# Substitutions in a minibinder against a Flavobacterium YopX domain protein

The target is a YopX protein domain-containing protein from Flavobacterium.

Target sequence: MSKSFTSKRKFRVWIYTPSHKTLIIRSEKQYHDVDYYVAKYDDPEITIDLEFTGVNFISVPEYFNEITIKKIGDKFIFNDNENWFVEAFSCVVGKSNWNYNQDVFSGLKYNDSIVIK

Starting binder sequence: SNDDDEEFNRQLIAYINKLIAEIEKNGSVDNYQLQKIFEYMLRSGAAFENKEAREAAIRFLDAVKSSGIKFTPELEEAMAEFEAELKAALAQ

Here is the predicted structure of the unmutated complex.
């Protein structure tokens, strides 16, 4: 488990579903969210999801040019900005070969994942 | 560190107790929320390493199984995988 996660990739709010209390902030594979220069150092063939479960409060911009996430109490703080956070039970950083036509809530499984502790 | 692990386990136990209370009060909790807790416990290993977290996980598993909730295939899979790993850990 990791205390923080950092990425130079672009991330965007992908889905928020109140009934599931789930927020996904996604960096879509290839050159959708992976700049050419970043692809040298960050595998462009995977999609990276920040999956927040047990979400109670959301205070984030819809788009990030890069991210750092760390947990402080029950808040997940973005980019060391106390005004950018998700209050939730958990955040899992998931890497997958996701295709855009896969239903996120019925079949998406991560090839690799890290729990932010 | 041990302090981080203790806080992590405390937060997990508190959240599990909240979900059990919701099941008892409302008769149901969203299948996806339940699924993610089983997946989270598998990823974190908390229930295999900490007695209090393990006891909470067992209560949670029992509450979900006895709830009358109709399960999605995904929740069934997560529950079965977690239960198998828990049983394997207890047999050691």
């Amino acid at each position: 488990m990791s205390k923080s996660f950092t990425s130079k990739r672009k991330f965007r709010v992908w889905i928020y579903t109140p009934s599931h209390k789930t927020l996904i902030i996604r960096s879509e594979k290839q050159y959708h969210d992976v700049d050419y220069y970043v692809a040298k150092y960050d595998d462009p063939e995977i999609t990276i999801d920040l999956e927040f479960t047990g979400v109670n409060f959301i205070s984030v911009p819809e788009y990030f040019n890069e991210i750092t996430i760390k947990k402080i109490g029950d808040k997940f703080i973005f980019n060391d900005n106390e005004n950018w956070f998700v209050e939730a039970f958990s955040c899992v950083v998931g890497k997958s070969n996701w295709n855009y036509n896969q239903d996120v809530f019925s079949g998406l499984k991560y090839n690799d994942s890290i729990v932010i502790k | 560190s041990n302090d981080d692990d203790e806080e992590f386990n405390r937060q997990l136990i508190a959240y599990i107790n909240k979900l059990i209370a919701e099941i008892e009060k409302n008769g149901s909790v969203d299948n996806y929320q339940l699924q993610k807790i089983f997946e989270y416990m598998l990823r974190s290993g908390a229930a295999f390493e900490n007695k209090e977290a393990r006891e909470a996980a067992i209560r949670f598993l029992d509450a979900v199984k006895s709830s009358g909730i109709k399960f999605t295939p995904e929740l069934e899979e997560a529950m079965a995988e977690f239960e198998a790993e828990l049983k394997a850990a207890l047999a050691q």

Every structure and outcome here is a computed prediction, and none comes from measurement.

## Variant 1: Asp30Gln + Ser44Phe

The binder's loop residue Asp30 hydrogen-bonds to target His20, while Ser44 in helix 2 has no steady partner. What happens with a neutral amide at 30 and an aromatic ring at 44?

Result: The variant is inferior by the score, so the starting design remains the reference. Phe44 reaches target Val92, Ile114 and Val115, but Gln30 only grazes Ser19, and binder Gln33 loses its hydrogen bond to that serine's backbone. The lost bonds may outweigh the new packing.

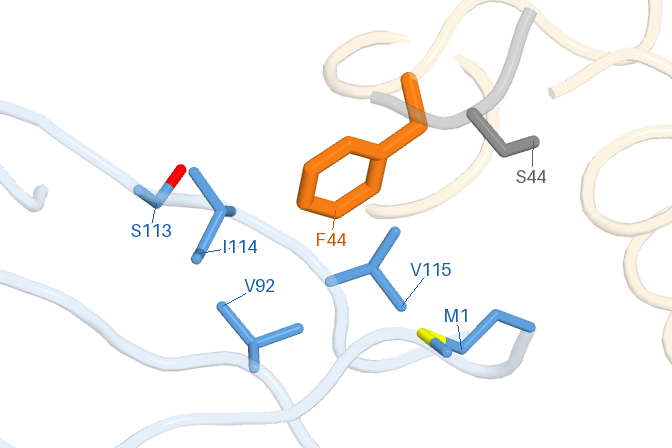
Ser44Phe near target Val92, Ile114 and Val115, with the old side chain gray, the new one orange and target residues blue. Dashes in these pictures mark polar contacts in a single prediction; the text goes by what most predictions agree on, which may be fewer bonds.

## Variant 2: Phe8Met + Gln11Leu

In binder helix 1, Phe8 rests against target Lys117 and Gln11 hydrogen-bonds to target Lys71. How do two nonpolar, ring-free replacements fare?

Result: The pair is predicted to be helpful, and this variant becomes the reference. Met8 still meets Lys117, while Leu11 gives up the hydrogen bond and brushes target Lys71, Gly73 and Phe89. These contacts do not explain the gain.

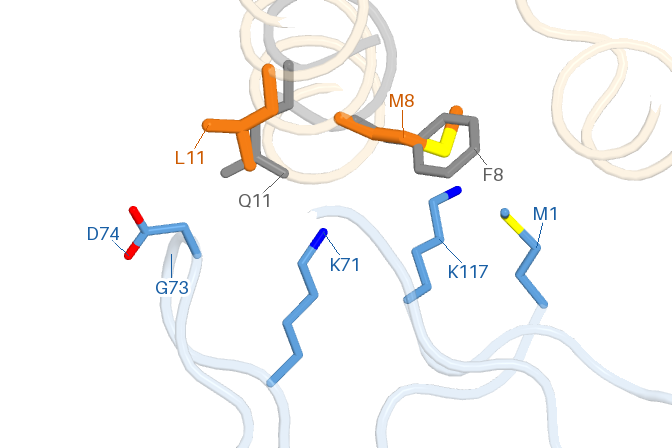
Phe8Met and Gln11Leu beside target Lys71, Gly73 and Lys117.

## Variant 3: Ile37Met + Glu74Arg

Binder Ile37 in helix 2 lies against target Phe89, and Glu74 in helix 4 against target Gly107. What follows from more flexibility at 37 and a reversed charge at 74?

Result: The score is essentially unchanged, and the reference stays. Met37 keeps the Phe89 contact, and Arg74 shifts to target Ser106, hydrogen-bonding to its backbone. Each may simply trade one contact for a comparable one.

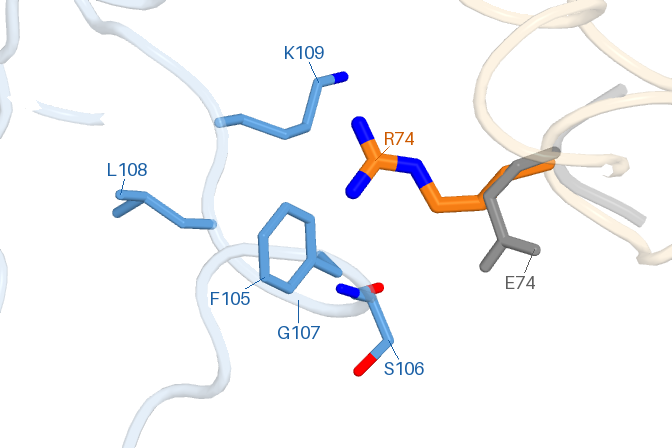
Glu74Arg beside the target loop from Phe105 to Lys109.

## Variant 4: Lys18Tyr + Tyr32Leu

Binder Lys18 in helix 1 just reaches target Asn56. Tyr32 in helix 2 nestles against target His20, Thr22 and Phe105 and hydrogen-bonds to Glu51. What is the effect of adding one tyrosine and removing another?

Result: This variant is far inferior by the score and is dropped. No reliable binding arrangement is predicted, so new contacts cannot be assigned. Leucine lacks both the ring and the hydroxyl that Tyr32 uses, a plausible cause, although Tyr18 may contribute.

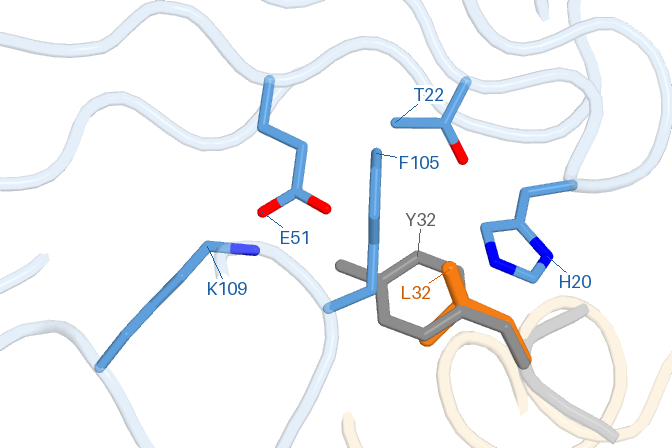
Tyr32Leu, overlaid on the reference pose, near target His20, Thr22, Glu51 and Phe105.

## Variant 5: Glu39Trp + Glu74Phe

Binder Glu39 in helix 2 makes no lasting contact, and Glu74 touches target Gly107. How does the design respond when both acids become aromatic?

Result: The change is predicted to be harmful and is not kept. Trp39 only skims target Lys109, and Phe74 stays on Gly107. Binder Tyr15 loses contact with target Gly54, as does Asp30 with target Ser19. The rings seem to find little new surface while disturbing the fit elsewhere.

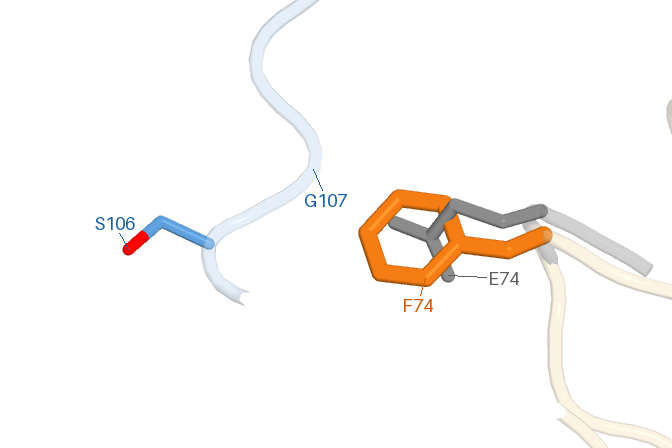
Glu74Phe next to target Ser106 and Gly107.

## Variant 6: Tyr32Gln + Gln33Arg

Binder Tyr32 bonds to target Glu51 and touches His20, Thr22 and Phe105. Its neighbour Gln33 lies along target His20 and Lys21 and hydrogen-bonds to the Ser19 backbone. What do glutamine and arginine do here?

Result: By the score, the variant is inferior to the reference, which stands. Gln32 keeps His20 and Phe105 but loses Thr22 and Glu51, while Arg33 retains the packing without the backbone bond. The missing hydrogen bonds probably matter, though their shares cannot be separated here.

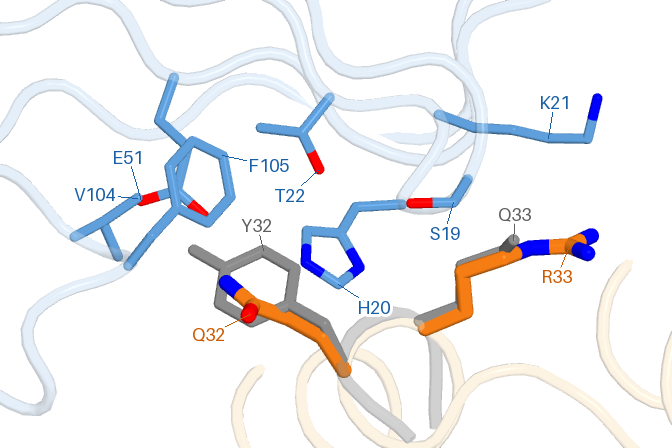
Tyr32Gln and Gln33Arg among target Ser19, His20, Lys21, Glu51 and Phe105.

## Variant 7: Leu12Trp + Glu74His

Binder Leu12 in helix 1 sits against target Phe89, and Glu74 against target Gly107. What comes of placing a ring at each position?

Result: These substitutions are predicted to be harmful and are set aside. Trp12 and His74 touch the same partners as before, so the contacts offer no clear explanation. Tryptophan may be too bulky for the space beside Phe89.

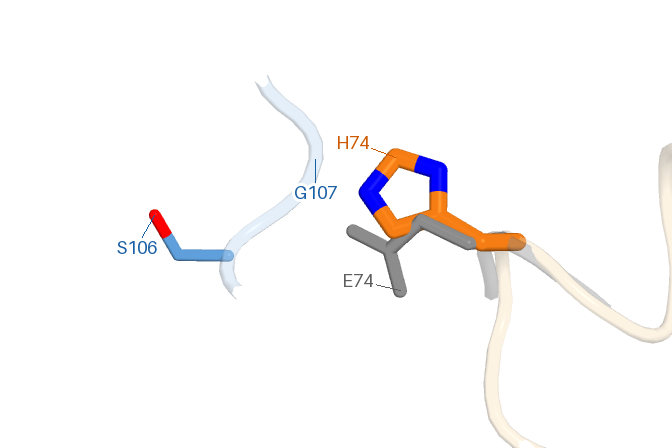
Glu74His alongside target Ser106 and Gly107.

## Variant 8: Tyr32Phe + Lys36Tyr

Two residues of binder helix 2 engage target Glu51: Tyr32 by a hydrogen bond and Lys36 by a salt bridge. Lys36 also leans on target Thr53. How do phenylalanine and tyrosine compare?

Result: The pair is predicted to be very harmful, and the reference is retained. The binder cannot be placed on the target with confidence. Removing both the hydroxyl at 32 and the positive charge at 36 likely leaves the Glu51 carboxylate without its partners.

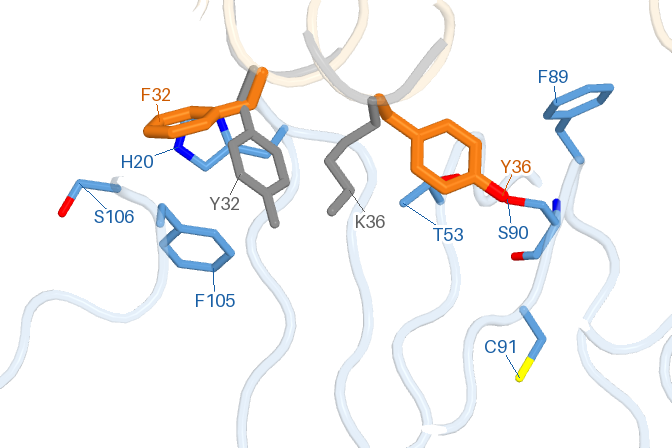
Tyr32Phe and Lys36Tyr, superimposed on the reference pose, near target His20, Thr53, Phe89 and Phe105.

## Variant 9: Tyr15Trp

Binder Tyr15 in helix 1 covers target Gly54 and Phe89. What does a larger aromatic side chain do there?

Result: This single substitution is far inferior by the score and is not kept. Trp15 meets the same residues, but its surroundings shift. Binder Met8 leaves target Lys117 and, with Leu11, settles on Phe89; binder Ile37 loses Phe89, and Tyr40 loses target Ser90. Glycine lets a ring approach the backbone closely, and the larger indole probably cannot fit there without displacing the helices.

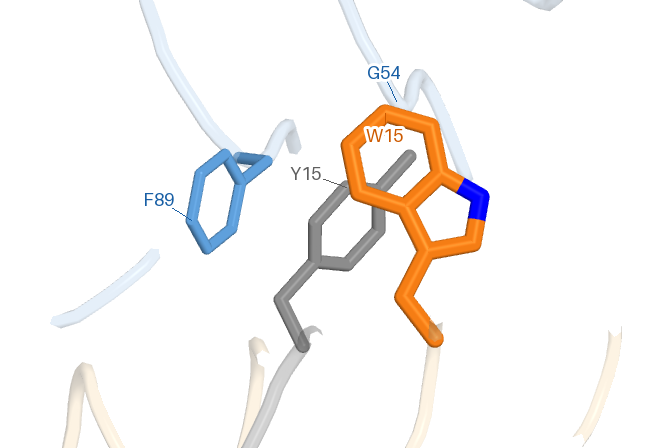
Tyr15Trp against target Gly54 and Phe89.

## Variant 10: Ser44Thr

In the reference, Ser44 of binder helix 2 makes only glancing contact with target Met1. What difference does one extra methyl group make?

Result: The variant is superior by the score and becomes the reference, carrying Met8, Leu11 and Thr44. Thr44 now rests on target Val115. Its methyl likely adds hydrophobic contact while the side chain stays small and keeps its hydroxyl.

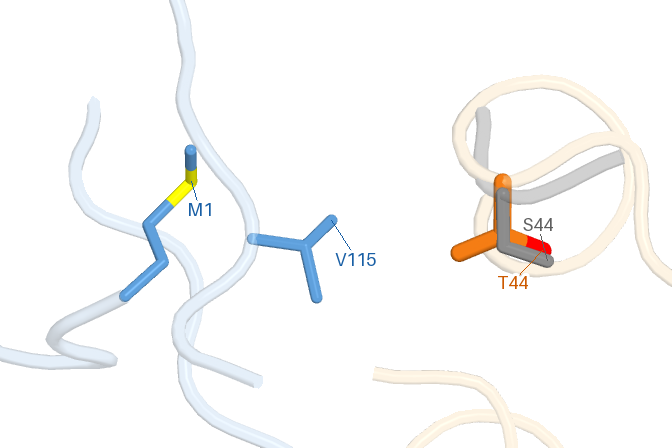
Ser44Thr with target Met1 and Val115.

## Variant 11: Leu11Gln + Ile37Leu

Binder Leu11 lightly touches target Lys71, Gly73 and Phe89, and binder Ile37 presses on Phe89. What happens when glutamine returns and isoleucine gives way to its isomer?

Result: The pair is predicted to be harmless but brings no gain, so the reference stays. Gln11 hydrogen-bonds to Lys71 and the Gly73 backbone, and Leu37 keeps Phe89. The new bonds may be worth little in competition with water, or Leu37 may offset them.

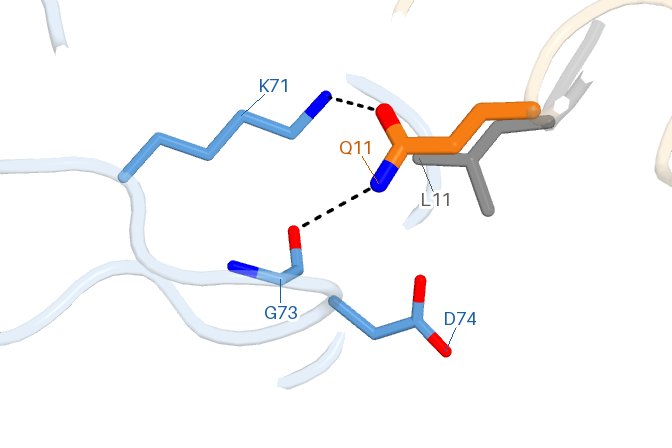
Leu11Gln near target Lys71, Gly73 and Asp74.

## Variant 12: Leu12Val + Tyr32Thr

Binder Leu12 contacts target Phe89, while Tyr32 spans target His20, Thr22, Phe105 and Glu51. How do shorter, beta-branched residues perform?

Result: By the score the variant is far inferior, and it is discarded. Val12 still reaches Phe89, but Thr32 keeps only His20, to which it hydrogen-bonds. Binder Arg43 also loses its hydrogen bond to target Ser113. Threonine seems too short to replace tyrosine, and beta-branching may destabilize both helices.

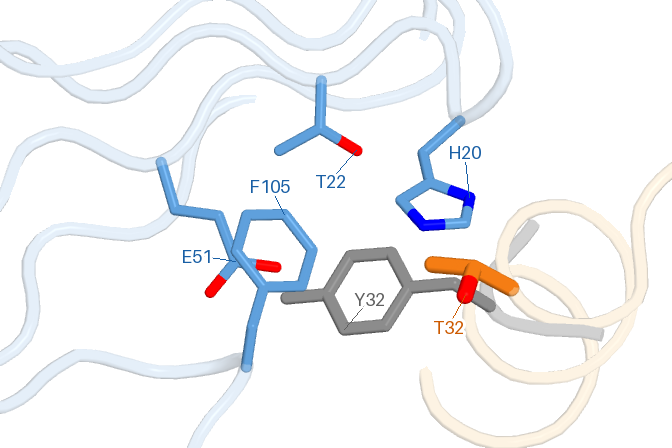
Tyr32Thr with target His20, Thr22, Glu51 and Phe105.

## Variant 13: Asp30Asn + Tyr32Phe

Binder Asp30 touches target Ser19 and His20, hydrogen-bonding to the latter, and the Tyr32 hydroxyl bonds to target Glu51. What happens with replacements of nearly the same shape?

Result: The combination is predicted to be very harmful, leaving the reference in place. Both residues keep their packing but lose their hydrogen bonds, and binder Tyr40 and Thr44 come away from target Val115. This suggests that shape is insufficient here, and that one or both bonds help seat helix 2.

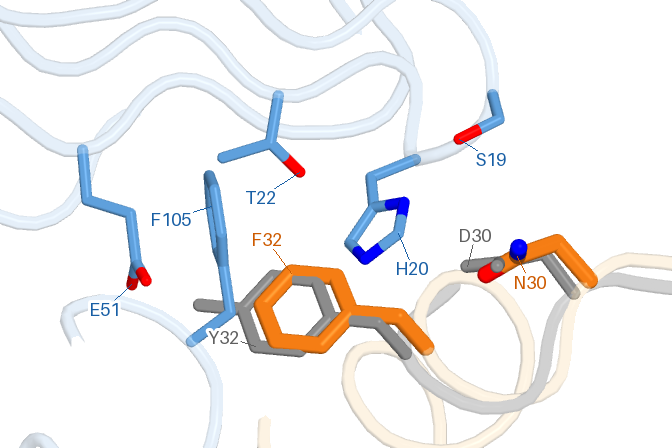
Asp30Asn and Tyr32Phe near target Ser19, His20, Thr22, Glu51 and Phe105.

## Variant 14: Tyr15Trp + Asp30Leu

Binder Tyr15 lies over target Gly54 and Phe89, and Asp30 bonds to target His20. How does tryptophan fare alongside a nonpolar loop residue?

Result: The variant is far inferior by the score and goes no further. The prediction settles on no trustworthy placement. Tyr15Trp was very harmful alone and could account for this, while leucine's inability to hydrogen-bond through its side chain may add to the cost.

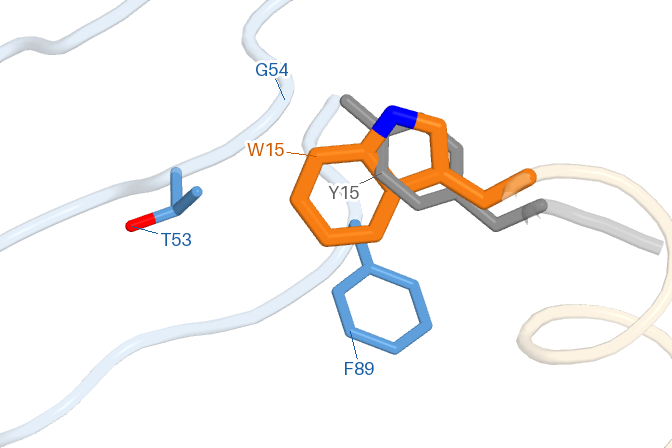
Tyr15Trp near target Thr53, Gly54 and Phe89.

## Variant 15: Asp4Glu + Gln33Arg

Binder Asp4 in helix 1 forms a salt bridge with target Lys3, and Gln33 bonds to the backbone of target Ser19. What do longer side chains change?

Result: The variant is about level with the reference by the score and is not adopted. Glu4 preserves the salt bridge, and Arg33 stays against target His20 and Lys21 without the Ser19 bond. That bond therefore looks dispensable, making Tyr32Gln the likelier source of harm in variant 6.

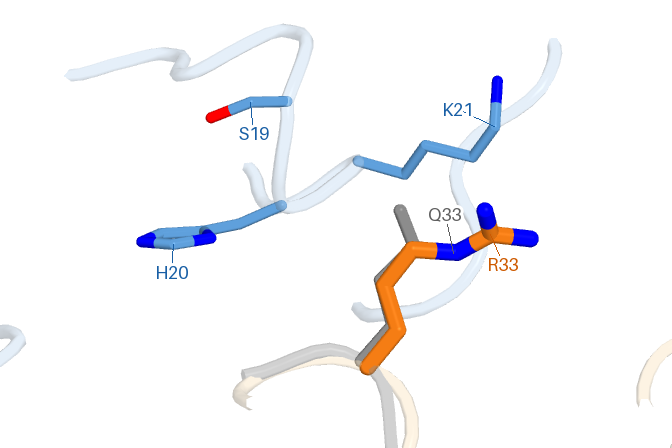
Gln33Arg beside target Ser19, His20 and Lys21.

## Variant 16: Tyr15Phe + Gln33Ser

Binder Tyr15 meets target Gly54 and Phe89, while Gln33 runs along target Ser19, His20 and Lys21. What follows from trimming both?

Result: Together they are predicted to be very harmful, and neither is kept. Phe15 retains its partners. Ser33 bonds to the backbone of His20 instead of Ser19 and loses the packing, while binder Asp30 parts from Ser19. Position 33 may need length, though a role for the Tyr15 hydroxyl cannot be excluded.

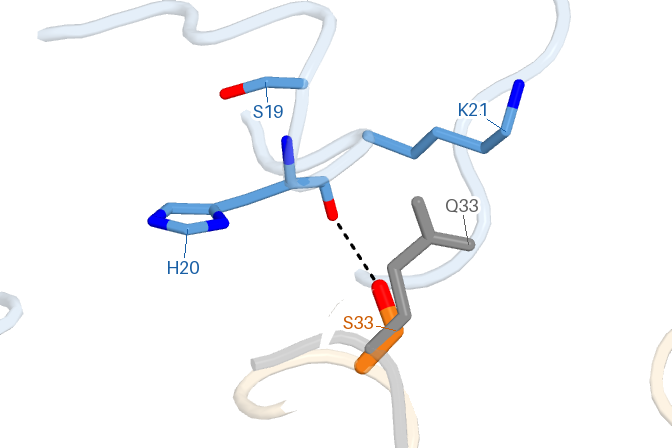
Gln33Ser with target Ser19, His20 and Lys21.

## Variant 17: Lys36Asp

Binder Lys36 pairs with target Glu51 and lies across Thr53. What is the effect of a short, negatively charged residue?

Result: The variant is far inferior by the score, so the reference holds. No dependable bound structure emerges. Aspartate cannot form the salt bridge and would put like charges near each other, which probably explains the loss.

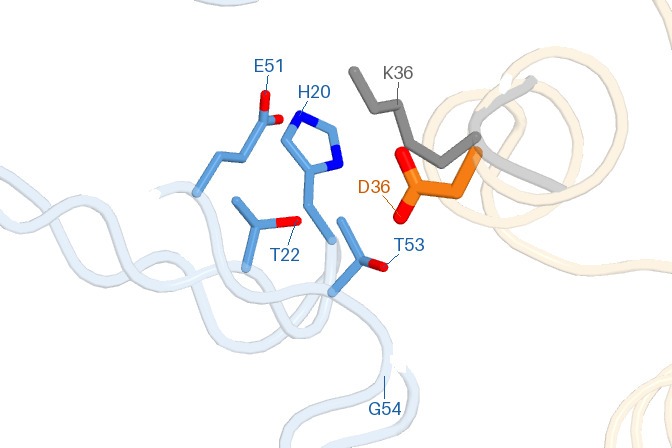
Lys36Asp, laid over the reference pose, near target Glu51, Thr53 and Gly54.

## Variant 18: Met8Ser + Leu11Gln

Binder Met8 now only brushes target Lys117, and Leu11 skims target Lys71, Gly73 and Phe89. How do two polar residues fare here?

Result: The pair is predicted to be helpful, and the variant becomes the reference. Ser8 lightly touches Lys71 and Lys117, and Gln11 hydrogen-bonds to Lys71 and the Gly73 backbone. Polar groups plausibly suit this lysine-rich patch. The same bonds brought no net gain in variant 11, so a smaller residue at 8 may matter, but neither substitution is tested alone.

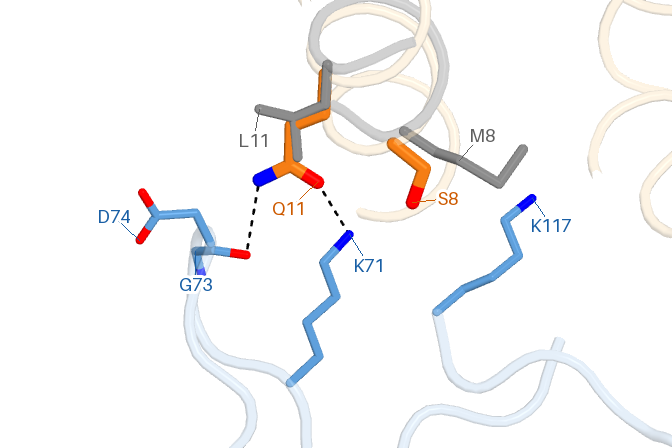
Met8Ser and Leu11Gln among target Lys71, Gly73, Asp74 and Lys117.

## The final design

The best design is variant 18, which differs from the start by Phe8Ser + Ser44Thr. It is far superior to the start by the score, and its interface is predicted with confidence.

Final binder sequence: SNDDDEESNRQLIAYINKLIAEIEKNGSVDNYQLQKIFEYMLRTGAAFENKEAREAAIRFLDAVKSSGIKFTPELEEAMAEFEAELKAALAQ

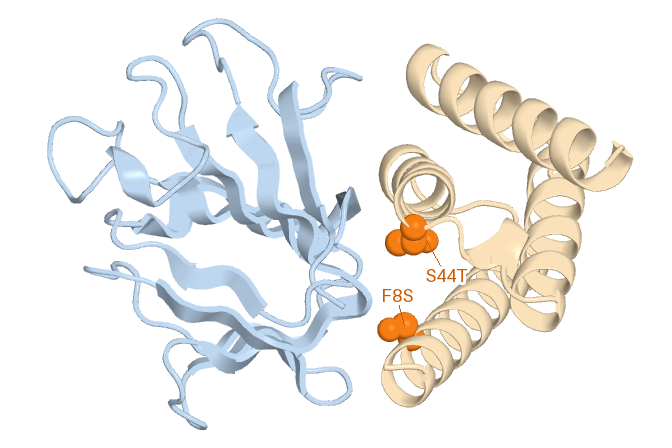
The final complex, with the target pale blue, the binder pale orange and the changed side chains, Ser8 and Thr44, as orange spheres.

## What this target wants from a binder

The predictions favor polar partners for target Glu51: a long, positive Lys36 and a Tyr32 that supplies both a hydroxyl and a ring. Near target His20, they favor the hydrogen-bonding Asp30 and a long side chain at 33. Of these binder positions, only 36 is tested alone.

Around target Phe89, the favored design packs Leu12, Tyr15, Ile37 and Tyr40, with methionine or leucine apparently tolerated at 37. A compact threonine at 44 suits target Val115. Helix 1 meets the target's lysines with polar residues: Asp4 pairs with Lys3, Asp5 with Lys117 and Gln11 with Lys71, beside a small Ser8.

The predictions most clearly disfavor aspartate at binder position 36 and tryptophan at 15. Paired substitutions also argue against replacing Tyr32 or Asp30, shortening Gln33, resizing Leu12 and adding aromatic rings at 39, 44 or 74.